# Fitting a nanobody to a Jannaschia heme NO-binding domain

A surface built largely from β-strands poses a mixed chemical problem. Here acidic side chains lay among nonpolar ones, and a binder covering them had to make up for the water it displaced from charged and polar groups. The target was a heme NO-binding domain-containing protein from Jannaschia, and the binder was a 121-residue nanobody.

Target sequence: MHGMICKSLEGYVISAHGKDVWAAIARDAEVGIDGFEAMQSYPNEVFAAAQTAAAKRLGRDRLQLMEDIGIWICTHPPLQPVRRLFRFIGTSFRDLVLSLDEVEARARMAVPELELPIFHLCQVDDVEFEVQCTWPIPGASGLLTGILRTLADEYGALAMIEIDATQKVSAGWVEIVSIQLFDEDFQAPQAFSLGGAA

Starting nanobody: QVQLQESGGGLVQPGGSLRLSCAASGRVSSNAGISWFRQAPGKEREFVATAFPPGFPDFYADSVQGRFTVSRDNAKNTVYLQMNSLKPEDTAVYYCAIEYETDDDGYYDYWGQGTQVTVSS

In silico complex, binder last:
């Protein structure tokens, strides 16, 4: 696991809960480190242990924790190479969704050792999409959900995003996220409704 | 409630083929993968393959890659495991399984009864 991913977990916890909470999580995880370094690689087990310890101490399940990290990556001022990969093309949230299966390849061009989840996009119909997330560890669906919800808000789009499956397979984990797009120019109901003949 | 029923097991010679079926009844998430596992006598249950809905890649254990193929018939709510080039080490009870809760740590909530596959000369 690349240190930038590990640092995102640490950074979220420190930012939201403070250094003392992070230090306790590092001790609970028994990983022998007090902090991650962005330019190092760590065994997947080290990140998974930290993820599990954080979820337990914060009283959140793994998917909730990973969603919070996804939100944190998108909303914090320090420039994150991962975040830029989601803001690359188009003028709409739809364009971003349609580009999701290119994200891992673009991430590896920017940071060759970066181990982002692989996304496979399936368009079910004009407004419904499904994303298969593949990663050596669990939580990719939570991470993607947090990123997508944050970016939908930035584009002014209304979307329903749900996690449909989280399954362990021999090579790692496969997780499914469904995305339903509503009108991107959502407006509050008012007298303009078709009953506006009044 | 989901109920799973495997069929198609039997005795086959090395190098032969078999096709297993897993019929699911009840409410199944349209997006969840249906997985095959196997358990040989005295061994732990091991992952074999997962069939996802059309448009997504399926997944295989290394030991069966290239020999086994999964497919899914959504209209019949049925998953198939085509087993080719069978070896004696493929002898096991084969189970299908499905995940029910998405916040579980990959735990499979529903399992079939199993179907015996025996590869012997």
């Amino acid at each position: 696991m690349h240190g930038m991913i590990c640092k995102s977990l640490e950074g979220y916890v420190i930012s939201a809960h403070g250094k003392d909470v992070w230090a306790a999580i590092a001790r609970d995880a028994e990983v022998g480190i007090d902090g991650f370094e962005a330019m190092q690689s760590y065994p997947n087990e080290v990140f998974a242990a930290a993820q599990t310890a954080a979820a337990k101490r914060l009283g959140r399940d793994r998917l909730q924790l990973m969603e919070d990290i996804g939100i944190w990556i998108c909303t914090h001022p320090p420039l994150q190479p991962v975040r830029r990969l989601f803001r690359f093309i188009g003028t709409s949230f739809r364009d971003l969704v349609l580009s999701l299966d290119e994200v891992e390849a673009r991430a590896r061009m920017a940071v060759p050792e970066l181990e982002l989840p692989i996304f496979h996009l399936c368009q079910v119909d004009d407004v419904e999409f499904e994303v298969q997330c593949t990663w050596p560890i669990p939580g990719a669906s939570g991470l993607l959900t947090g990123i997508l919800r944050t970016l939908a808000d930035e584009y002014g789009a209304l979307a329903m995003i749900e996690i449909d499956a989280t399954q362990k397979v021999s090579a790692g984990w496969v997780e499914i996220v469904s995305i339903q797009l509503f009108d991107e120019d959502f407006q509050a109901p008012q007298a303009f409704s078709l009953g506006g003949a009044a | 409630q989901v109920q799973l029923q495997e069929s198609g097991g039997g005795l086959v010679q090395p190098g032969g083929s078999l096709r297993l079926s897993c019929a699911a009844s009840g409410r199944v998430s349209s997006n969840a993968g249906i997985s095959w596992f196997r358990q040989a006598p005295g061994k732990e249950r091991e992952f074999v393959a997962t069939a996802f809905p059309p448009g997504f890649p399926d997944f295989y254990a290394d030991s069966v890659q290239g020999r086994f193929t999964v497919s899914r018939d959504n209209a019949k709510n049925t998953v198939y495991l085509q087993m080719n080039s069978l070896k004696p080490e493929d002898t096991a009870v084969y189970y299908c399984a499905i995940e029910y809760e998405t916040d579980d740590d990959g735990y499979y909530d529903y399992w079939g009864q199993g179907t015996q596959v025996t590869v012997s000369s």

All structures and binding changes were computed from modelled interfaces, and none was measured. Residues were numbered sequentially along each chain, without an antibody numbering scheme. Each mutation was made in the template, meaning the best nanobody so far.

## Trial 1: Phe59Thr

Phe59 sat in the binder's CDR2, and its partners were unknown because the starting design could not be placed reliably on the target. Predicted affinity was lower with Phe59Thr than with the template. The variant's placement was also uncertain, so no contact explained the drop.

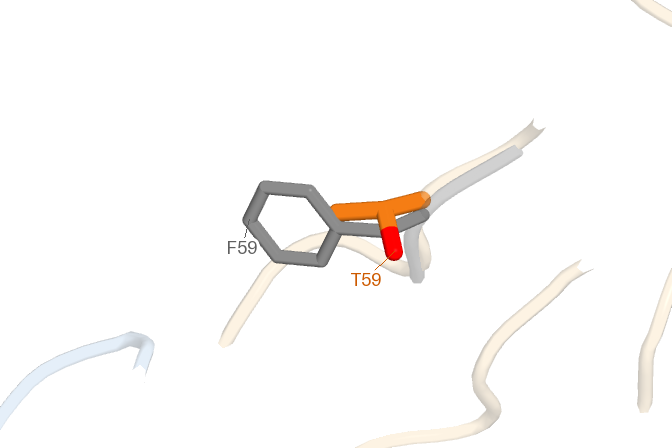
Phe59Thr with the old binder laid onto the new pose, the old side chain gray and the new orange; target residues, blue in these close-ups, are too distant to appear. Here and below, any dashes link polar atoms that lie close in one sampled model; some don't hold up in repeat predictions, and the text doesn't count them.

## Trial 2: Phe56Tyr

Phe56, also in CDR2, likewise had no assignable partners. Phe56Tyr made the binder less sticky toward the target in the prediction. The binding mode stayed unresolved, leaving no structural account of the added hydroxyl's effect.

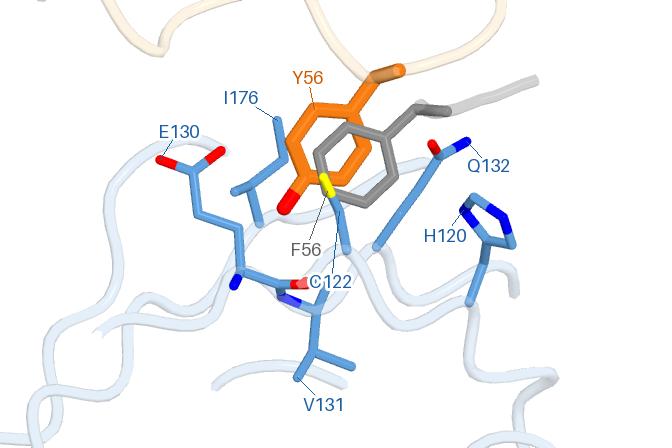
Phe56Tyr with target His120, Cys122, Glu130, Val131, Gln132 and Ile176.

## Trial 3: Asp104Ser

Asp104 lay in an acidic stretch of CDR3, its contacts still undefined. Asp104Ser was predicted to enhance affinity and became the template. The complex now had a credible pose, although Ser104 itself made no consistent contact with the target. Removing a negative charge may have eased repulsion from the acidic surface.

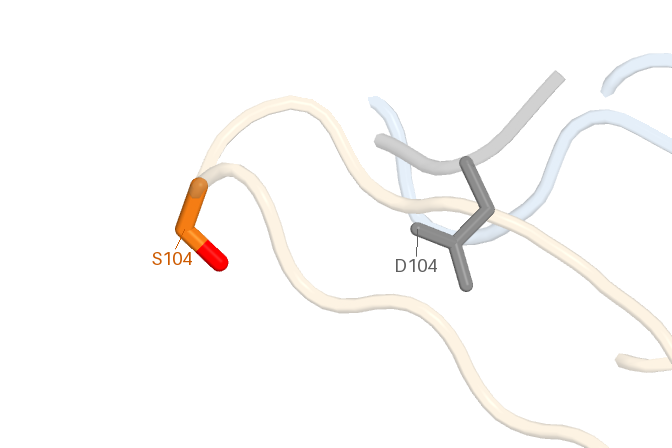
Asp104Ser with the old binder laid onto the new pose and no target residue near enough to draw.

## Trial 4: Asp103Glu

CDR3 Asp103 rested against target Ile163 and hydrogen-bonded to its backbone, partly through its own main chain. With Asp103Glu, predicted affinity roughly matched that of the template, which was retained.

Glu103 still touched Ile163, but lost the hydrogen bonds and brought its charge near target Glu67. Binder Phe52 and Thr102 also lost contact with target Ile176 and Asp164, respectively. The contacts did not explain why these losses cost so little.

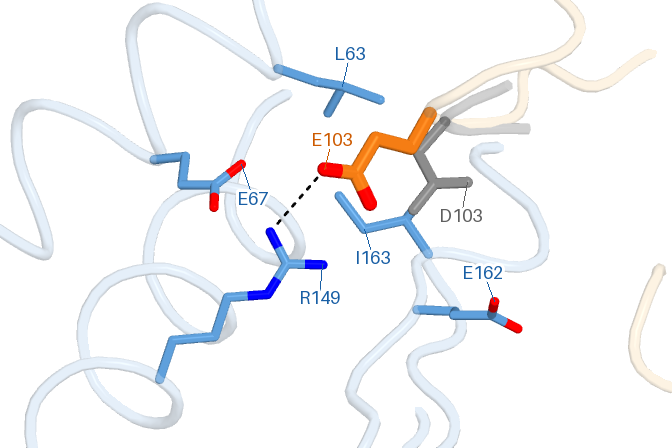
Asp103Glu with target Leu63, Glu67, Arg149, Glu162 and Ile163.

## Trial 5: Phe52Asn

Phe52 in CDR2 lay against target Gln167, Val174 and Ile176. With the template as the baseline, Phe52Asn sharply lowered predicted affinity. No dependable pose remained. A small polar amide probably could not replace the ring's cover over the nonpolar valine and isoleucine.

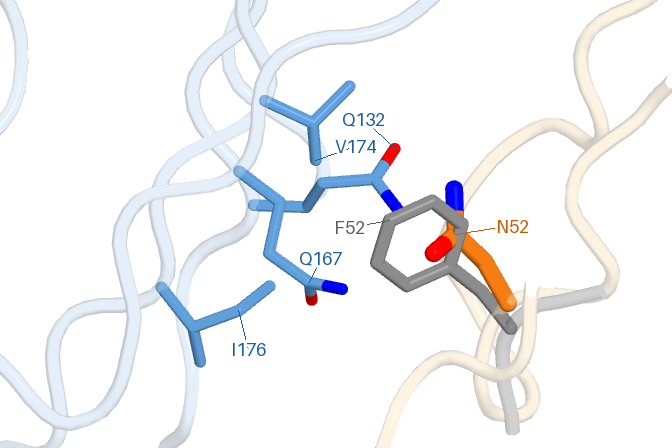
Phe52Asn laid onto the earlier design's pose, with target Gln132, Gln167, Val174 and Ile176.

## Trial 6: Thr102Phe

Thr102 in CDR3 leaned on target Asp164. The Thr102Phe variant was predicted to perform far worse than the template. It could not be positioned with confidence. A bulky nonpolar ring may have been a poor neighbor for the carboxylate, or hard for the loop to accommodate.

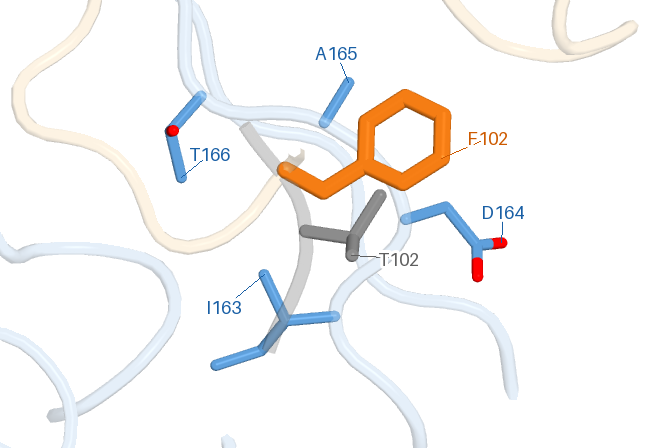
Thr102Phe with target Ile163, Asp164, Ala165 and Thr166.

## Trial 7: Asp103Gly

The template's Asp103 still contacted target Ile163 through packing and hydrogen bonds. Predicted affinity was higher with Asp103Gly, and the mutation was carried forward alongside Asp104Ser.

Gly103 kept only the hydrogen bond between its backbone and that of Ile163. An acidic side chain was apparently dispensable here, whatever its length. Glycine shed the charge and may also have let the loop settle more easily against the target strand.

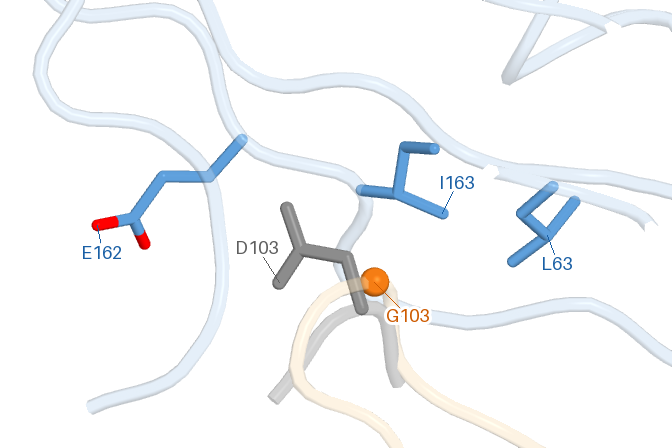
Asp103Gly with target Leu63, Glu162 and Ile163.

## Trial 8: Tyr100Ile

CDR3 Tyr100 covered target Ala165 and Gln167. Tyr100Ile left the binder much less sticky in the model than the template.

Ile100 found no lasting partner. Binder Gly55 gained a backbone hydrogen bond to target His120, but Gly103 lost its bond to Ile163. The shorter, branched side chain probably could not supply the broad face with which tyrosine braced CDR3.

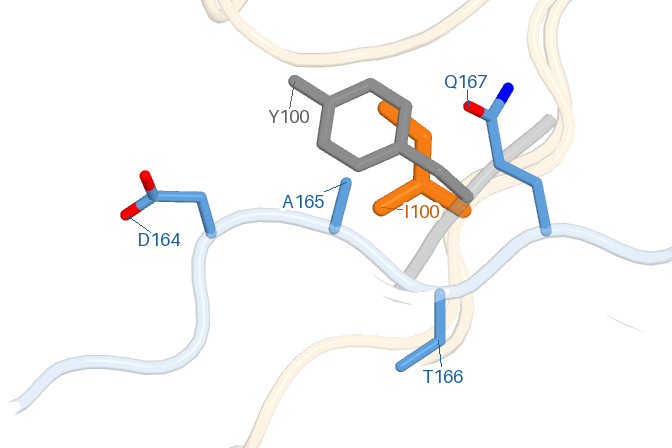
Tyr100Ile with target Asp164, Ala165, Thr166 and Gln167.

## Trial 9: Phe56Tyr

In the current template, CDR2 Phe56 nestled among target His120, Cys122, Glu130 and Gln132. Phe56Tyr was predicted to reduce affinity greatly. The pose became unreliable. Together with trial 2, this suggested that the ring's site lacked either room or a suitable partner for a hydroxyl.

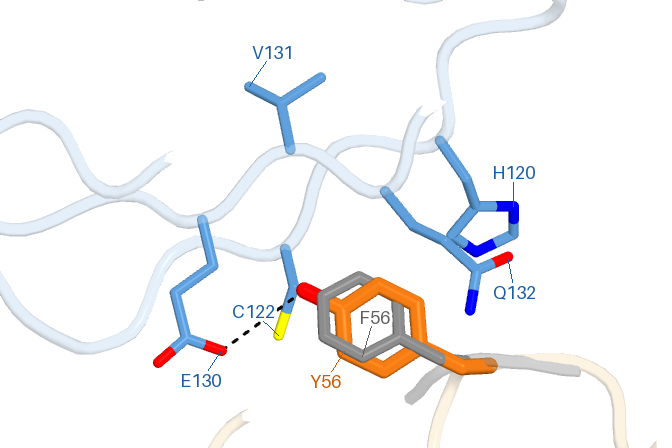
Phe56Tyr with target His120, Cys122, Glu130, Val131 and Gln132.

## Trial 10: Phe56Leu

Phe56 began from the same contacts with target His120, Cys122, Glu130 and Gln132. With Phe56Leu, computed affinity decreased steeply relative to the template. Again no trustworthy pose emerged. Since leucine is also nonpolar, the site seemed to favor phenylalanine's particular size and flat shape.

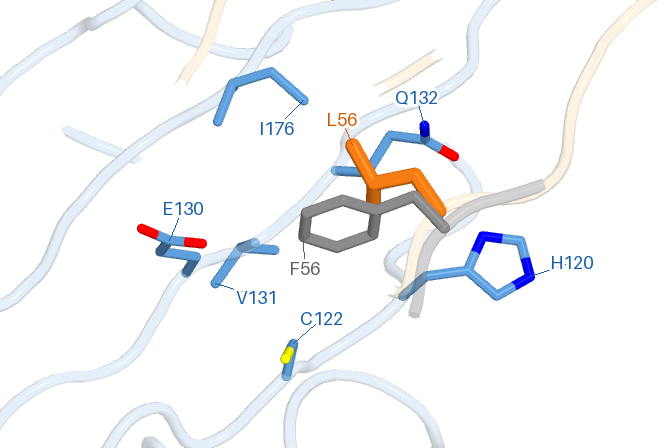
Phe56Leu laid onto the earlier design's pose, with target His120, Cys122, Glu130, Val131, Gln132 and Ile176.

## Trial 11: Glu101Leu

Glu101 in CDR3 formed a main-chain hydrogen bond with the backbone of target Thr166. Taking the template as the baseline, Glu101Leu lowered predicted affinity by a large margin.

The complex lost its defined arrangement. Leucine could in principle make the same backbone bond, so that contact did not explain the result. Glutamate may have helped hold the loop's shape, and removing CDR3 acids was evidently not always favorable.

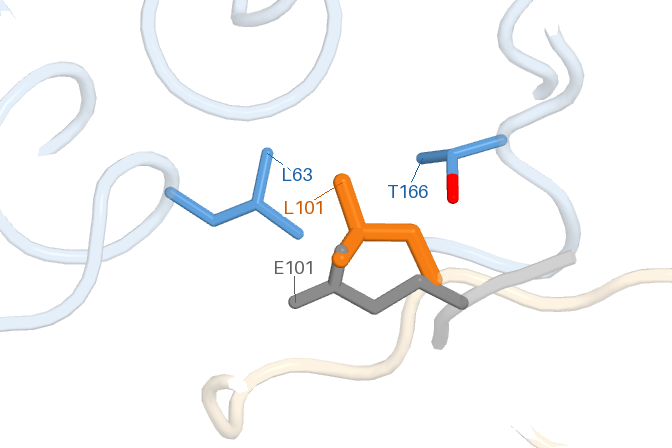
Glu101Leu with target Leu63 and Thr166.

## Trial 12: Asn31Lys

Asn31 in CDR1 hydrogen-bonded to target Glu130 and Asp164 and touched Ile176. The Asn31Lys variant was predicted to perform better than the template and replaced it.

Lys31 lay against both acids and formed salt bridges with them, while binder Pro57 gained a backbone hydrogen bond to target Gln132. A flexible, positive side chain probably complemented the carboxylates better than a neutral amide had.

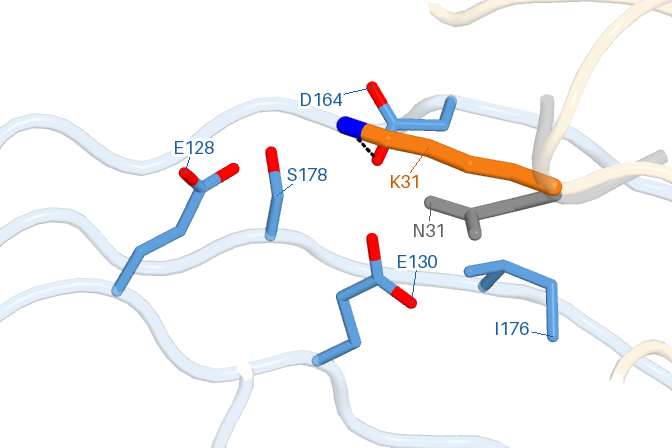
Asn31Lys with target Glu128, Glu130, Asp164, Ile176 and Ser178.

## Trial 13: Tyr100His

Tyr100 still lay over target Ala165 and Gln167. Predicted affinity was lower with Tyr100His than with the template.

His100 held no persistent contact, and binder Glu101 and Gly103 lost their backbone bonds to target Thr166 and Ile163. Other changes appeared favorable: binder Lys31 paired with target Glu128, Phe56 reached Ile176, Glu99 bonded to the Thr166 backbone, and Asp105 moved away from Asp61. These did not compensate. Like isoleucine, the smaller ring seemed unable to hold CDR3 in place.

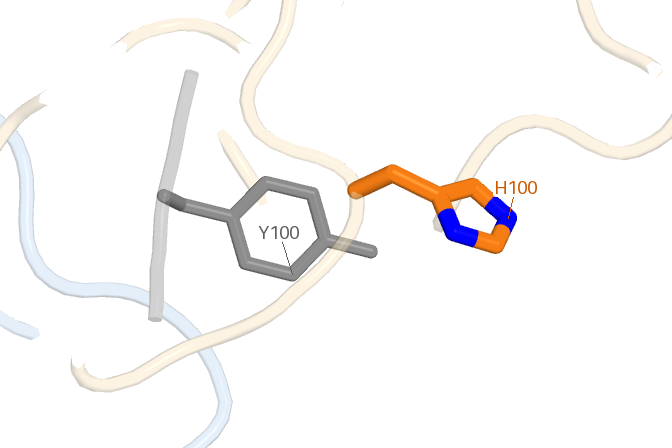
Tyr100His with the old binder laid onto the new pose and no target residue within drawing range.

## Trial 14: Pro54Arg

Pro54 in CDR2 only grazed target Cys122. Pro54Arg made the binder stickier toward the target in the prediction and was adopted into the template.

Arg54 stretched across Cys122, Val124 and Glu130, forming a salt bridge with the glutamate. Binder Lys31 gave up its own bridge to Glu130, Pro57 lost its packing against target Gln132, and Phe56 gained contact with Ile176. The benefit probably came from added packing and from giving Glu130 and Asp164 separate positive partners.

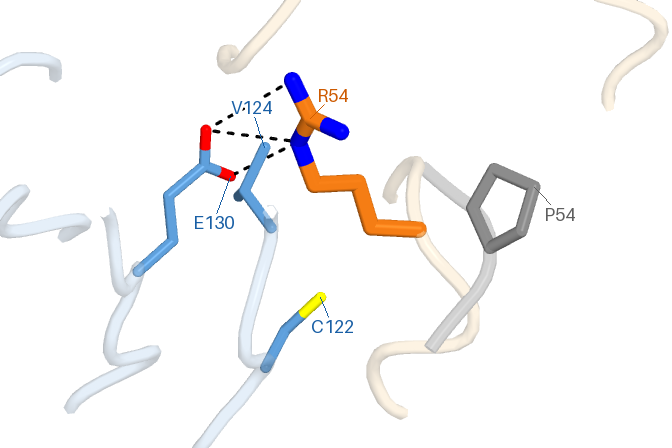
Pro54Arg with target Cys122, Val124 and Glu130.

## Trial 15: Thr102Phe

CDR3 Thr102 still rested on target Asp164. Compared with the updated template, Thr102Phe was predicted to reduce affinity severely.

This time a pose persisted, with Phe102 against Asp164 and binder Phe52 newly touching target Gln167. However, binder Glu99 and Gly103 lost their backbone hydrogen bonds to Gln167 and Ile163. The ring's bulk probably disturbed the loop's fit along the strand, consistent with trial 6.

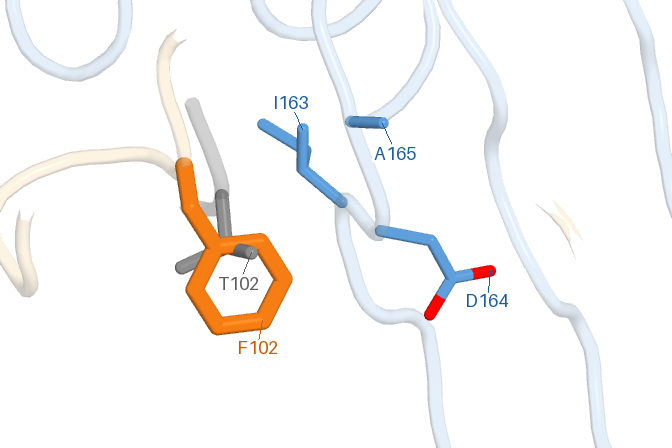
Thr102Phe with target Ile163, Asp164 and Ala165.

## The resulting design

The best design came from trial 14 and carried Asn31Lys + Pro54Arg + Asp103Gly + Asp104Ser. It had a confidently modelled interface and far better predicted binding than the starting nanobody.

Final nanobody: QVQLQESGGGLVQPGGSLRLSCAASGRVSSKAGISWFRQAPGKEREFVATAFPRGFPDFYADSVQGRFTVSRDNAKNTVYLQMNSLKPEDTAVYYCAIEYETGSDGYYDYWGQGTQVTVSS

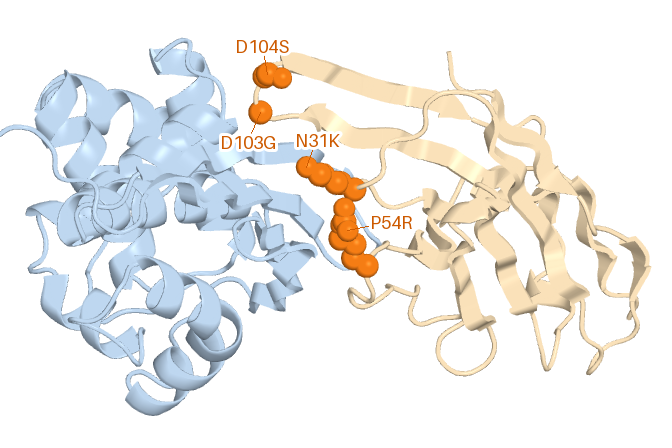
The whole final complex, with the target pale blue, the binder pale orange and side chains that differ from the start as orange spheres.

## What the target wanted from a binder

The predictions favored long, positive side chains facing the target's acids, with binder Lys31 at Asp164 and Arg54 at Glu130. They also favored specific aromatic shapes: Phe52 over target Val174 and Ile176, Phe56 beside His120 and Cys122, and Tyr100 over Ala165 and Gln167. Binder Phe59 covered target Thr134, Val169 and Val174, though its only substitution was judged without a reliable pose. Framework Phe47 contacted Val169 and Ser170 and was never varied.

CDR3 fared best with its backbone hydrogen-bonded along the target, Glu101 to Thr166 and Gly103 to Ile163, with compact Thr102 between them and small, neutral residues at 103 and 104. Binder Asp105 remained near target Asp61, a possible repulsion that went untested.

The predictions argued against shrinking the interface aromatics, adding a hydroxyl at 56, putting a bulky ring at 102, or exchanging Glu101 for nonpolar leucine.